# Side-chain replacements in a nanobody against a PqqD family protein

The target was an HPr-rel-A system PqqD family protein from Bacteroidota, possibly a single domain of it, and the binder was a 124-residue nanobody.

Target sequence: MTRIKKNIAISDSGFVFDPGTGDSYSLNPTGLEIVQLIKSGKDFQQVLAEMSIKYEVDPESFERYYYDFTTTLKQLRLTESDGED

Starting nanobody: EVQLLESGGGEVQPGGSLRLSCAASGFTLGNYIMSWYRQAPGKQREWVSTIDSEGTTFYAESVKGRFTISRDNAKNTLYLQMSSLRAEDTAVYYCATHVPTRYGDIEVYVPAYWGQGTLVTVKP

The predicted pose of the binder on its target:
Amino acid sequence: MTRIKKNIAISDSGFVFDPGTGDSYSLNPTGLEIVQLIKSGKDFQQVLAEMSIKYEVDPESFERYYYDFTTTLKQLRLTESDGED
Amino acid sequence: EVQLLESGGGEVQPGGSLRLSCAASGFTLGNYIMSWYRQAPGKQREWVSTIDSEGTTFYAESVKGRFTISRDNAKNTLYLQMSSLRAEDTAVYYCATHVPTRYGDIEVYVPAYWGQGTLVTVKP
Repeated sequence: MTRIKKNIAISDSGFVFDPGTGDSYSLNPTGLEIVQLIKSGKDFQQVLAEMSIKYEVDPESFERYYYDFTTTLKQLRLTESDGED
Repeated sequence: EVQLLESGGGEVQPGGSLRLSCAASGFTLGNYIMSWYRQAPGKQREWVSTIDSEGTTFYAESVKGRFTISRDNAKNTLYLQMSSLRAEDTAVYYCATHVPTRYGDIEVYVPAYWGQGTLVTVKP
């Protein structure tokens, strides 16, 4: 399960700051929604369900996008390193 | 040409104060996320403080309450006011300008332009 670092500051505009590293980022509106859902403890199925309320979502395409997006979050050191796949 | 030139470093006694300056040329400093970093001998460069383009400031926990980042847009200059200095603050201090780099749907503001640094030595 993907978890966002606890100390990450996230603004409503999509600006993200990591005070542990000094790194900053910008998320588009879709990315901000996904990160907020992940930060609230939602897993992939819950994220898919909530995104499907707002958008026309193909589940297979969203699953690929979701894993690519969360892989990018990990590469940018925005996720906790708990070692689970 | 983008250039950053730090100054104001020197030797200081524990508990002392210094003000570092970073003069920018080739760009308007106030339009960018600007940071101070430091590197002690034999250690990795570490983040110290950031000021974003809207003036919001952030500090590493080790310097919070002792250091103040600011800028003067008329002079195109970034500052770091350091107070209550300690031996562990001894380092070369660098200013940096961040630029956006795209990683998929995420923009990362990476430090792309650096000054040459100014040495701060806090005597034991």

The site on the target had two parts: strands carrying Phe15, Phe17 and Ser24 through Leu27, and a helical surface including Tyr65, Phe69, Thr72, Leu73 and Leu76. The nanobody's third binding loop, CDR3, spanned both, while CDR1, CDR2 and the framework met the region around Phe15 and Phe17. All structures and outcomes here were computed, and none was measured. Each variant was built on the current lead, the best design up to that point, and compared with it.

## T50I + D105M

In the starting binder, Thr50 of CDR2 rested against target Phe17, while Asp105 of CDR3 touched target Tyr65 and hydrogen-bonded to it. With isoleucine and methionine in their places, predicted affinity fell sharply. No reliable complex emerged, and the loss could not be assigned to either replacement.

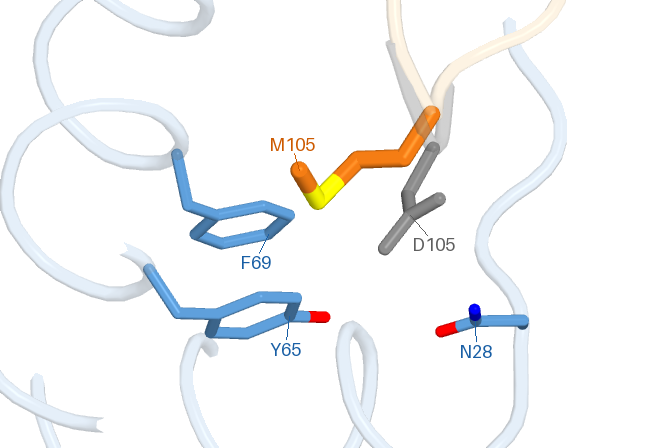
D105M is shown with the old side chain in gray, the new one in orange, and target Asn28, Tyr65 and Phe69 in blue. Each close-up shows one of several predicted models, with close polar atoms joined by dashes; the text goes by what most predictions agree on, which may be fewer bonds.

## D105K

This variant changed only binder Asp105, the partner of target Tyr65, to lysine. It came out far behind in the prediction, without a dependable binding position. The reversed charge or the long, flexible chain may have suited this spot poorly.

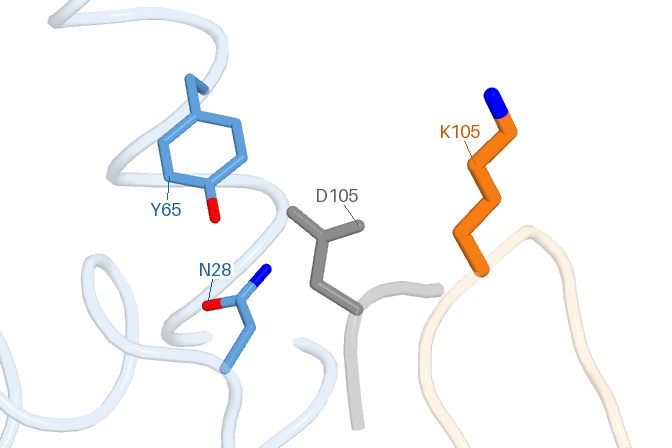
D105K is overlaid on the earlier design's pose, beside target Asn28 and Tyr65.

## Y109S

Tyr109 in CDR3 lay against target Phe15, Ser24, Tyr25 and Ser26, and its backbone hydrogen-bonded to that of Ser24. Serine here was predicted to be strongly deleterious. The backbone bond survived but the packing disappeared, suggesting that this position needed a larger side chain to cover the strands.

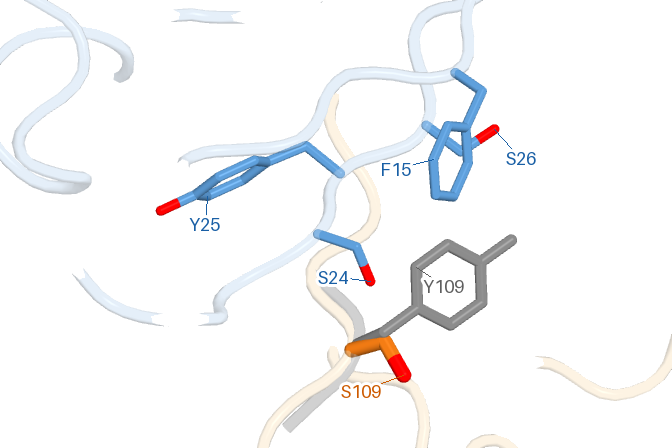
Y109S appears with target Phe15, Ser24, Tyr25 and Ser26.

## E107Y + Y109F

Glu107 in CDR3, which shared a backbone hydrogen bond with target Ser26, became tyrosine, and the strand-covering Tyr109 became phenylalanine. The pair was predicted to be neutral and was not kept. Both backbone bonds remained, and Phe109 still touched target Ser24, Tyr25 and Ser26, though not Phe15. A ring without the hydroxyl seemed adequate, unless the two replacements offset each other.

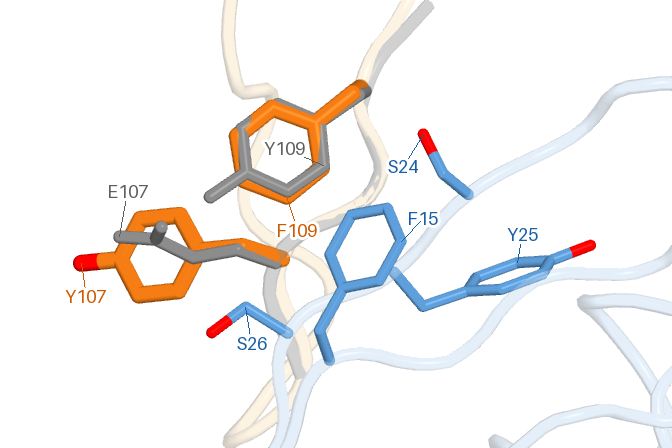
E107Y and Y109F are drawn with target Phe15, Ser24, Tyr25 and Ser26.

## I33A + D52N

Alanine replaced CDR1's Ile33, which touched target Phe15, and asparagine replaced CDR2's Asp52, which had no consistent target partner. Predicted affinity fell steeply, and the nanobody could not be placed with confidence. Lost hydrophobic contact with Phe15 was a plausible cause, but this variant did not separate the two replacements.

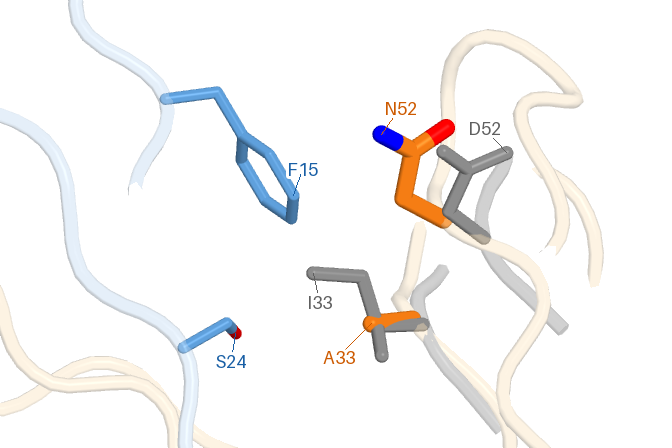
I33A and D52N are shown near target Phe15 and Ser24.

## D105N

Binder Asp105, hydrogen-bonded to target Tyr65, was exchanged for its uncharged counterpart, asparagine. The replacement was predicted to be severely damaging and yielded no trustworthy complex. Since the two residues have similar shapes, charge or hydrogen-bonding pattern may have mattered, at least in the starting design.

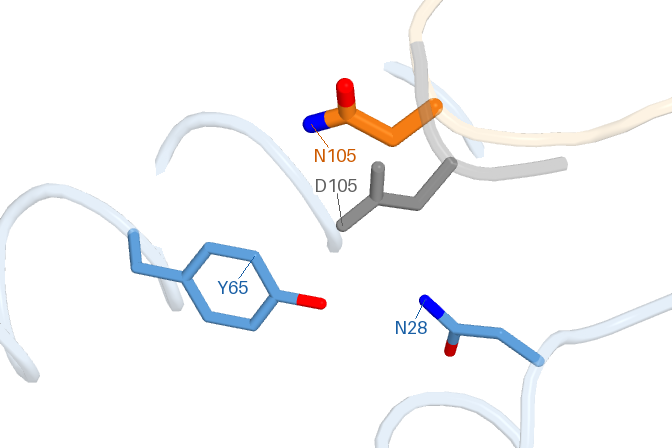
D105N appears beside target Asn28 and Tyr65.

## Y103N

Tyr103 in CDR3 leaned on Leu76 of the target's helical surface. With asparagine there, the variant came out far behind in the prediction, and its binding position was uncertain. A short, polar amide was probably a poor partner for leucine.

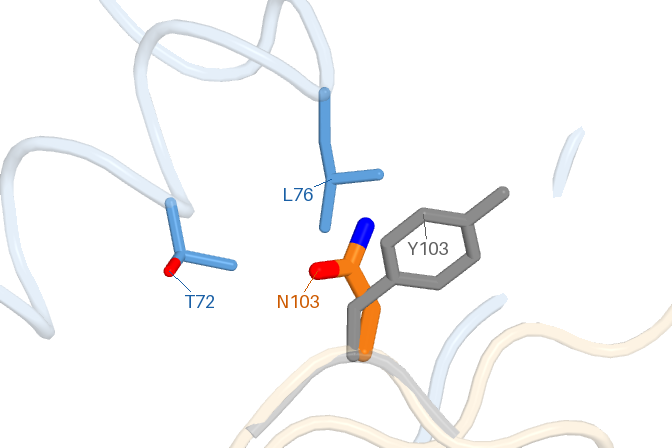
Y103N is drawn with target Thr72 and Leu76.

## E107I

Binder Glu107, whose only contact was its backbone bond to target Ser26, became isoleucine. Predicted affinity rose, and this variant became the current lead. The contact was unchanged and so did not explain the gain. One possibility is that isoleucine, branched close to the backbone, favored the extended shape needed to pair with a strand.

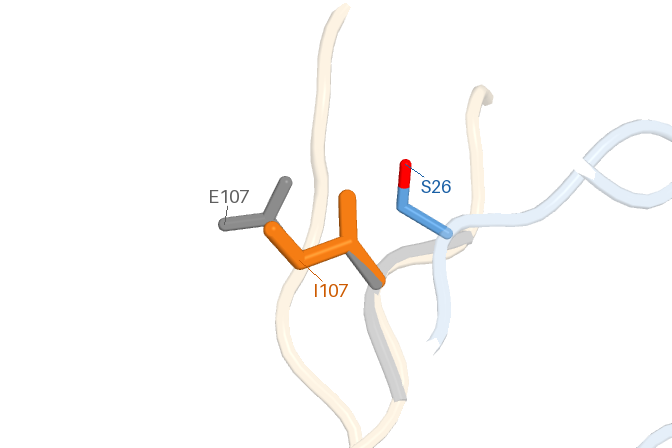
E107I is shown with target Ser26.

## I33F

Binder Ile33, resting on target Phe15, was enlarged to phenylalanine. This was predicted to be deleterious relative to the E107I lead. The new ring still reached Phe15, but binder Thr50 lost target Phe17 and binder Tyr109 lost Phe15. The added bulk probably disturbed neighboring packing.

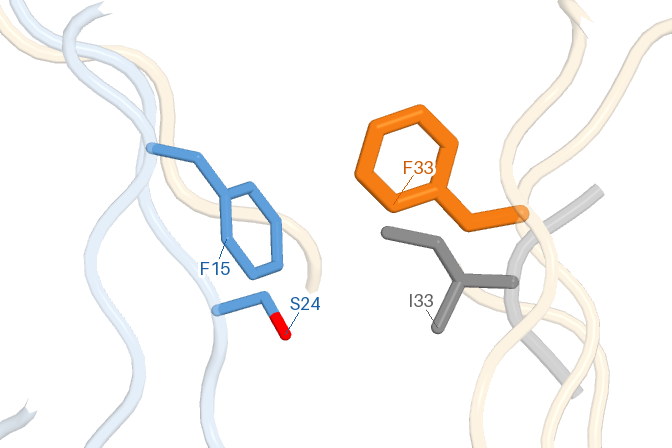
I33F appears with target Phe15 and Ser24.

## Y103N + D105F

Two CDR3 residues facing the helical surface changed together: Tyr103, on target Leu76, became asparagine, and Asp105, bonded to target Tyr65, became phenylalanine. Predicted affinity fell a long way, with no credible arrangement of the complex. Y103N alone had done similar harm to the starting design, so this result said little about Phe105.

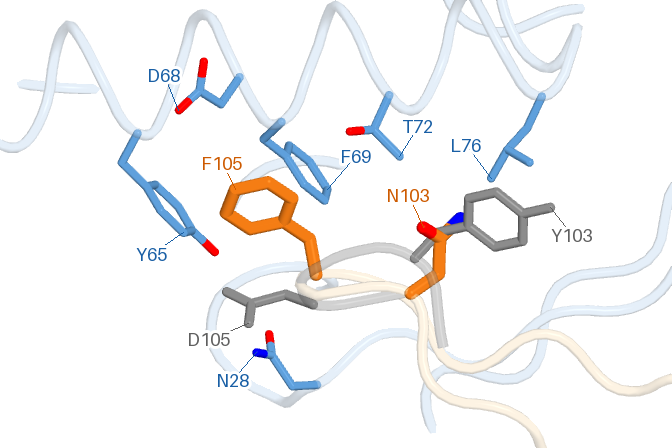
Y103N and D105F are drawn among target Asn28, Tyr65, Asp68, Phe69, Thr72 and Leu76.

## I106Q

Ile106 of CDR3 sat between strand and helix, touching target Tyr25, Leu27, Phe69, Thr72, Leu73 and Leu76. Glutamine was predicted to be highly damaging here, and the model gave no reliable placement. Burying an amide in this largely hydrophobic pocket would probably cost hydrogen bonds to water without replacing them.

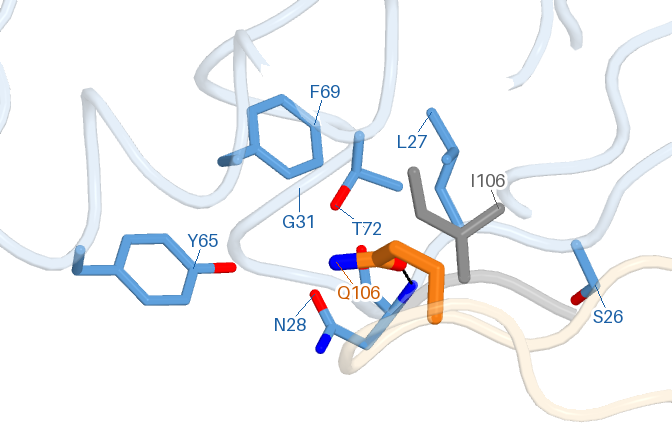
I106Q is shown with target residues including Leu27, Tyr65, Phe69 and Thr72.

## F58Y + Y109H

Phe58 in CDR2, which contacted target Phe15 and Phe17, became tyrosine. Binder Tyr109, lying over target Phe15 and Ser24 through Ser26, became histidine. The variant came out ahead in the prediction, and both replacements joined E107I in the current lead.

Tyr58 kept both aromatic partners. His109 retained the backbone bond and the packing with target Phe15, Ser24 and Tyr25, and now hydrogen-bonded to Ser26. Elsewhere, binder Tyr103 gained contact with target Thr72 and Gln75, including a hydrogen bond to the latter. A smaller, polar ring at 109 may have let CDR3 settle more closely, although neither replacement was tested alone.

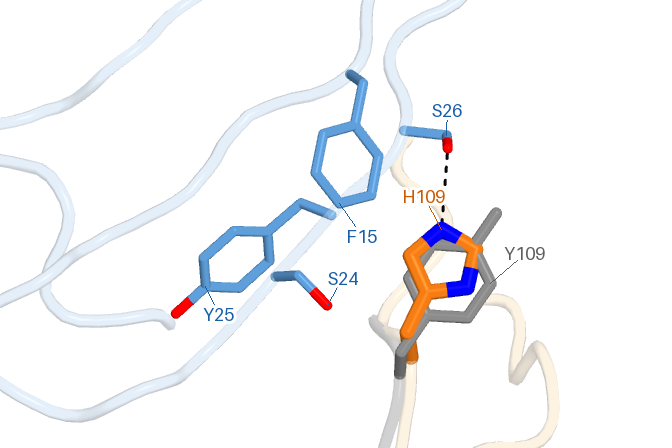
Y109H appears with target Phe15, Ser24, Tyr25 and Ser26.

## I106V

Binder Ile106, in the pocket between strand and helix, was shortened by one carbon to valine. The replacement was predicted to be tolerated, with no clear gain, so the current lead kept isoleucine. Valine lost target Phe69 and Leu73 but held Tyr25, Leu27, Thr72 and Leu76, apparently enough hydrophobic contact.

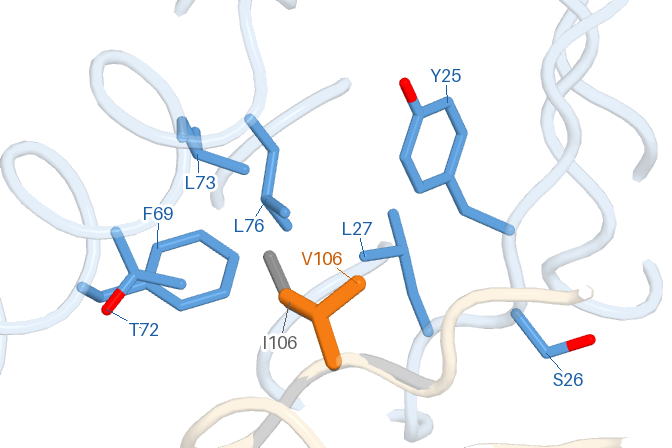
I106V is drawn amid target Tyr25, Ser26, Leu27, Phe69, Thr72, Leu73 and Leu76.

## D105F

Binder Asp105, touching and hydrogen-bonding to target Tyr65, was now changed to phenylalanine on its own. Predicted affinity held about level, and aspartate stayed. Phe105 lost the hydrogen bond but still lay against Tyr65, so a negative charge was not essential in this lead. Ring packing may have compensated, or the improved lead may have been more forgiving than the starting design.

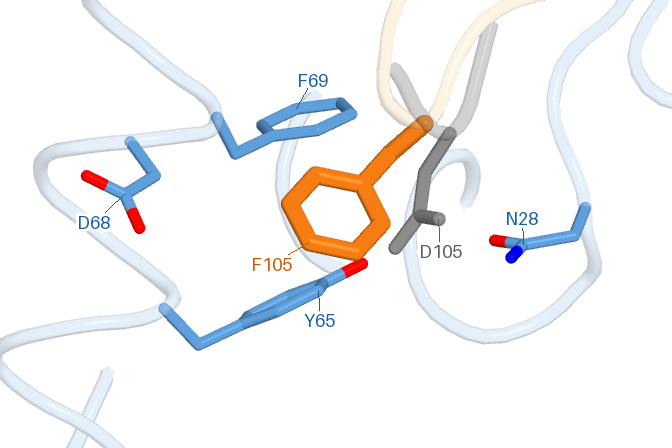
D105F is shown near target Asn28, Tyr65, Asp68 and Phe69.

## I106S

Serine was next to replace binder Ile106 in the pocket around target Leu27 and Leu76. It came out far behind in the prediction, with no convincing bound position. Small and polar, serine probably left the pocket poorly filled. Together with glutamine and valine, it pointed to a need for hydrophobic character.

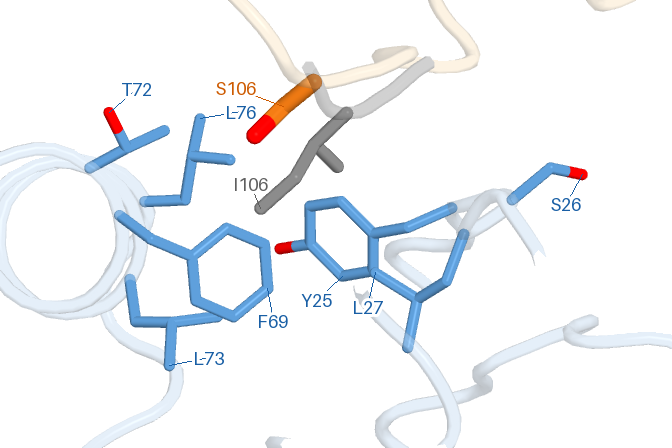
I106S is overlaid on the earlier design's pose, with target Tyr25, Ser26, Leu27, Phe69, Thr72, Leu73 and Leu76.

## Y103T

Binder Tyr103 by now touched target Thr72, Gln75 and Leu76 and hydrogen-bonded to Gln75. Threonine was predicted to be neutral and was not carried forward. It gave up Gln75 but kept the other two partners. Its methyl group may have supplied packing that asparagine could not, although the two were tried in different leads.

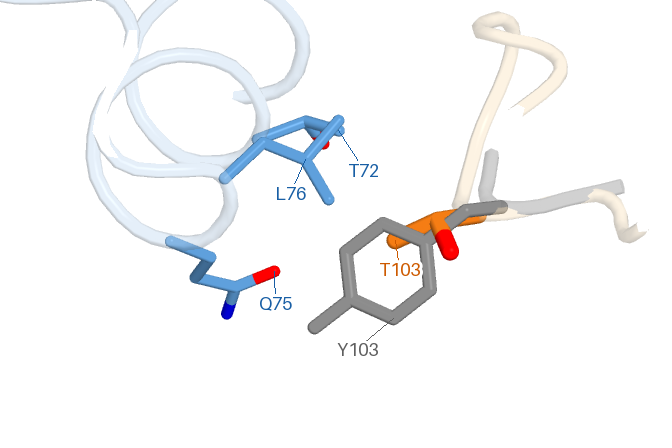
Y103T appears with target Thr72, Gln75 and Leu76.

## D52N

Asp52 of CDR2, which in the current lead touched target Phe15, became asparagine. This was predicted to be beneficial, and the variant took over as the current lead. Asn52 stayed against Phe15, binder Glu54 gained a hydrogen bond to target Ser13, and binder His109 lost its Phe15 contact. Removing a charge beside an aromatic ring may have made burial easier. The result also suggested that I33A had driven the loss with I33A + D52N, though the lead had changed since then.

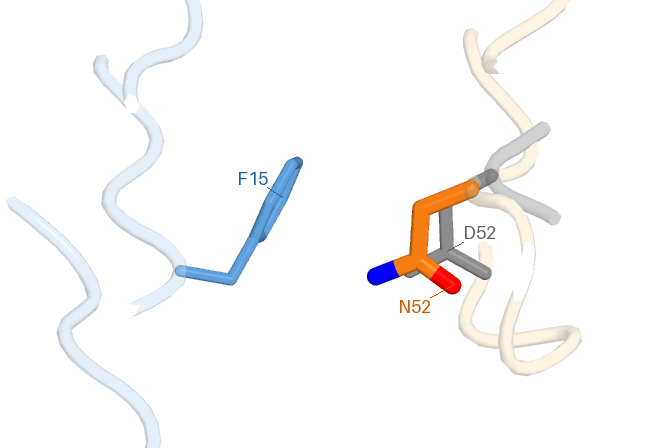
D52N is drawn beside target Phe15.

## D52N + F58Y + E107I + Y109H

The best design overall carried these four replacements and came out far ahead of the starting nanobody in the prediction, with a confidently modeled interface.

Final nanobody: EVQLLESGGGEVQPGGSLRLSCAASGFTLGNYIMSWYRQAPGKQREWVSTINSEGTTYYAESVKGRFTISRDNAKNTLYLQMSSLRAEDTAVYYCATHVPTRYGDIIVHVPAYWGQGTLVTVKP

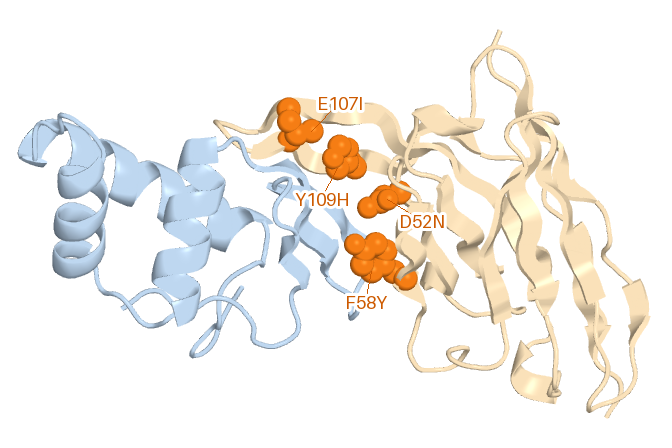
The whole final complex is shown with the target in pale blue, the binder in pale orange, and the side chains that differ from the start as orange spheres.

## What this target wants from a binder

The predictions favored a hydrophobic anchor at binder position 106, either isoleucine or valine, in the pocket between strand and helix. Beside it, the backbones of binder residues 107 and 109 paired with target Ser26 and Ser24. Isoleucine was preferred at 107 and a ring at 109, with histidine doing best when accompanied by Tyr58.

Around target Phe15 and Phe17, the favored binder combination was Ile33, an uncharged Asn52 and an aromatic residue at 58. Binder Trp47 and Thr50 also met Phe17, and Val108 met target Tyr25 and Leu76, but none of these three was varied alone. Along the helical surface, a later lead accepted tyrosine or threonine at 103 and aspartate or phenylalanine at 105.

The predictions argued against polar residues at 106, serine at 109 and phenylalanine at 33, and, at least in the starting design, against asparagine at 103 and lysine or asparagine at 105.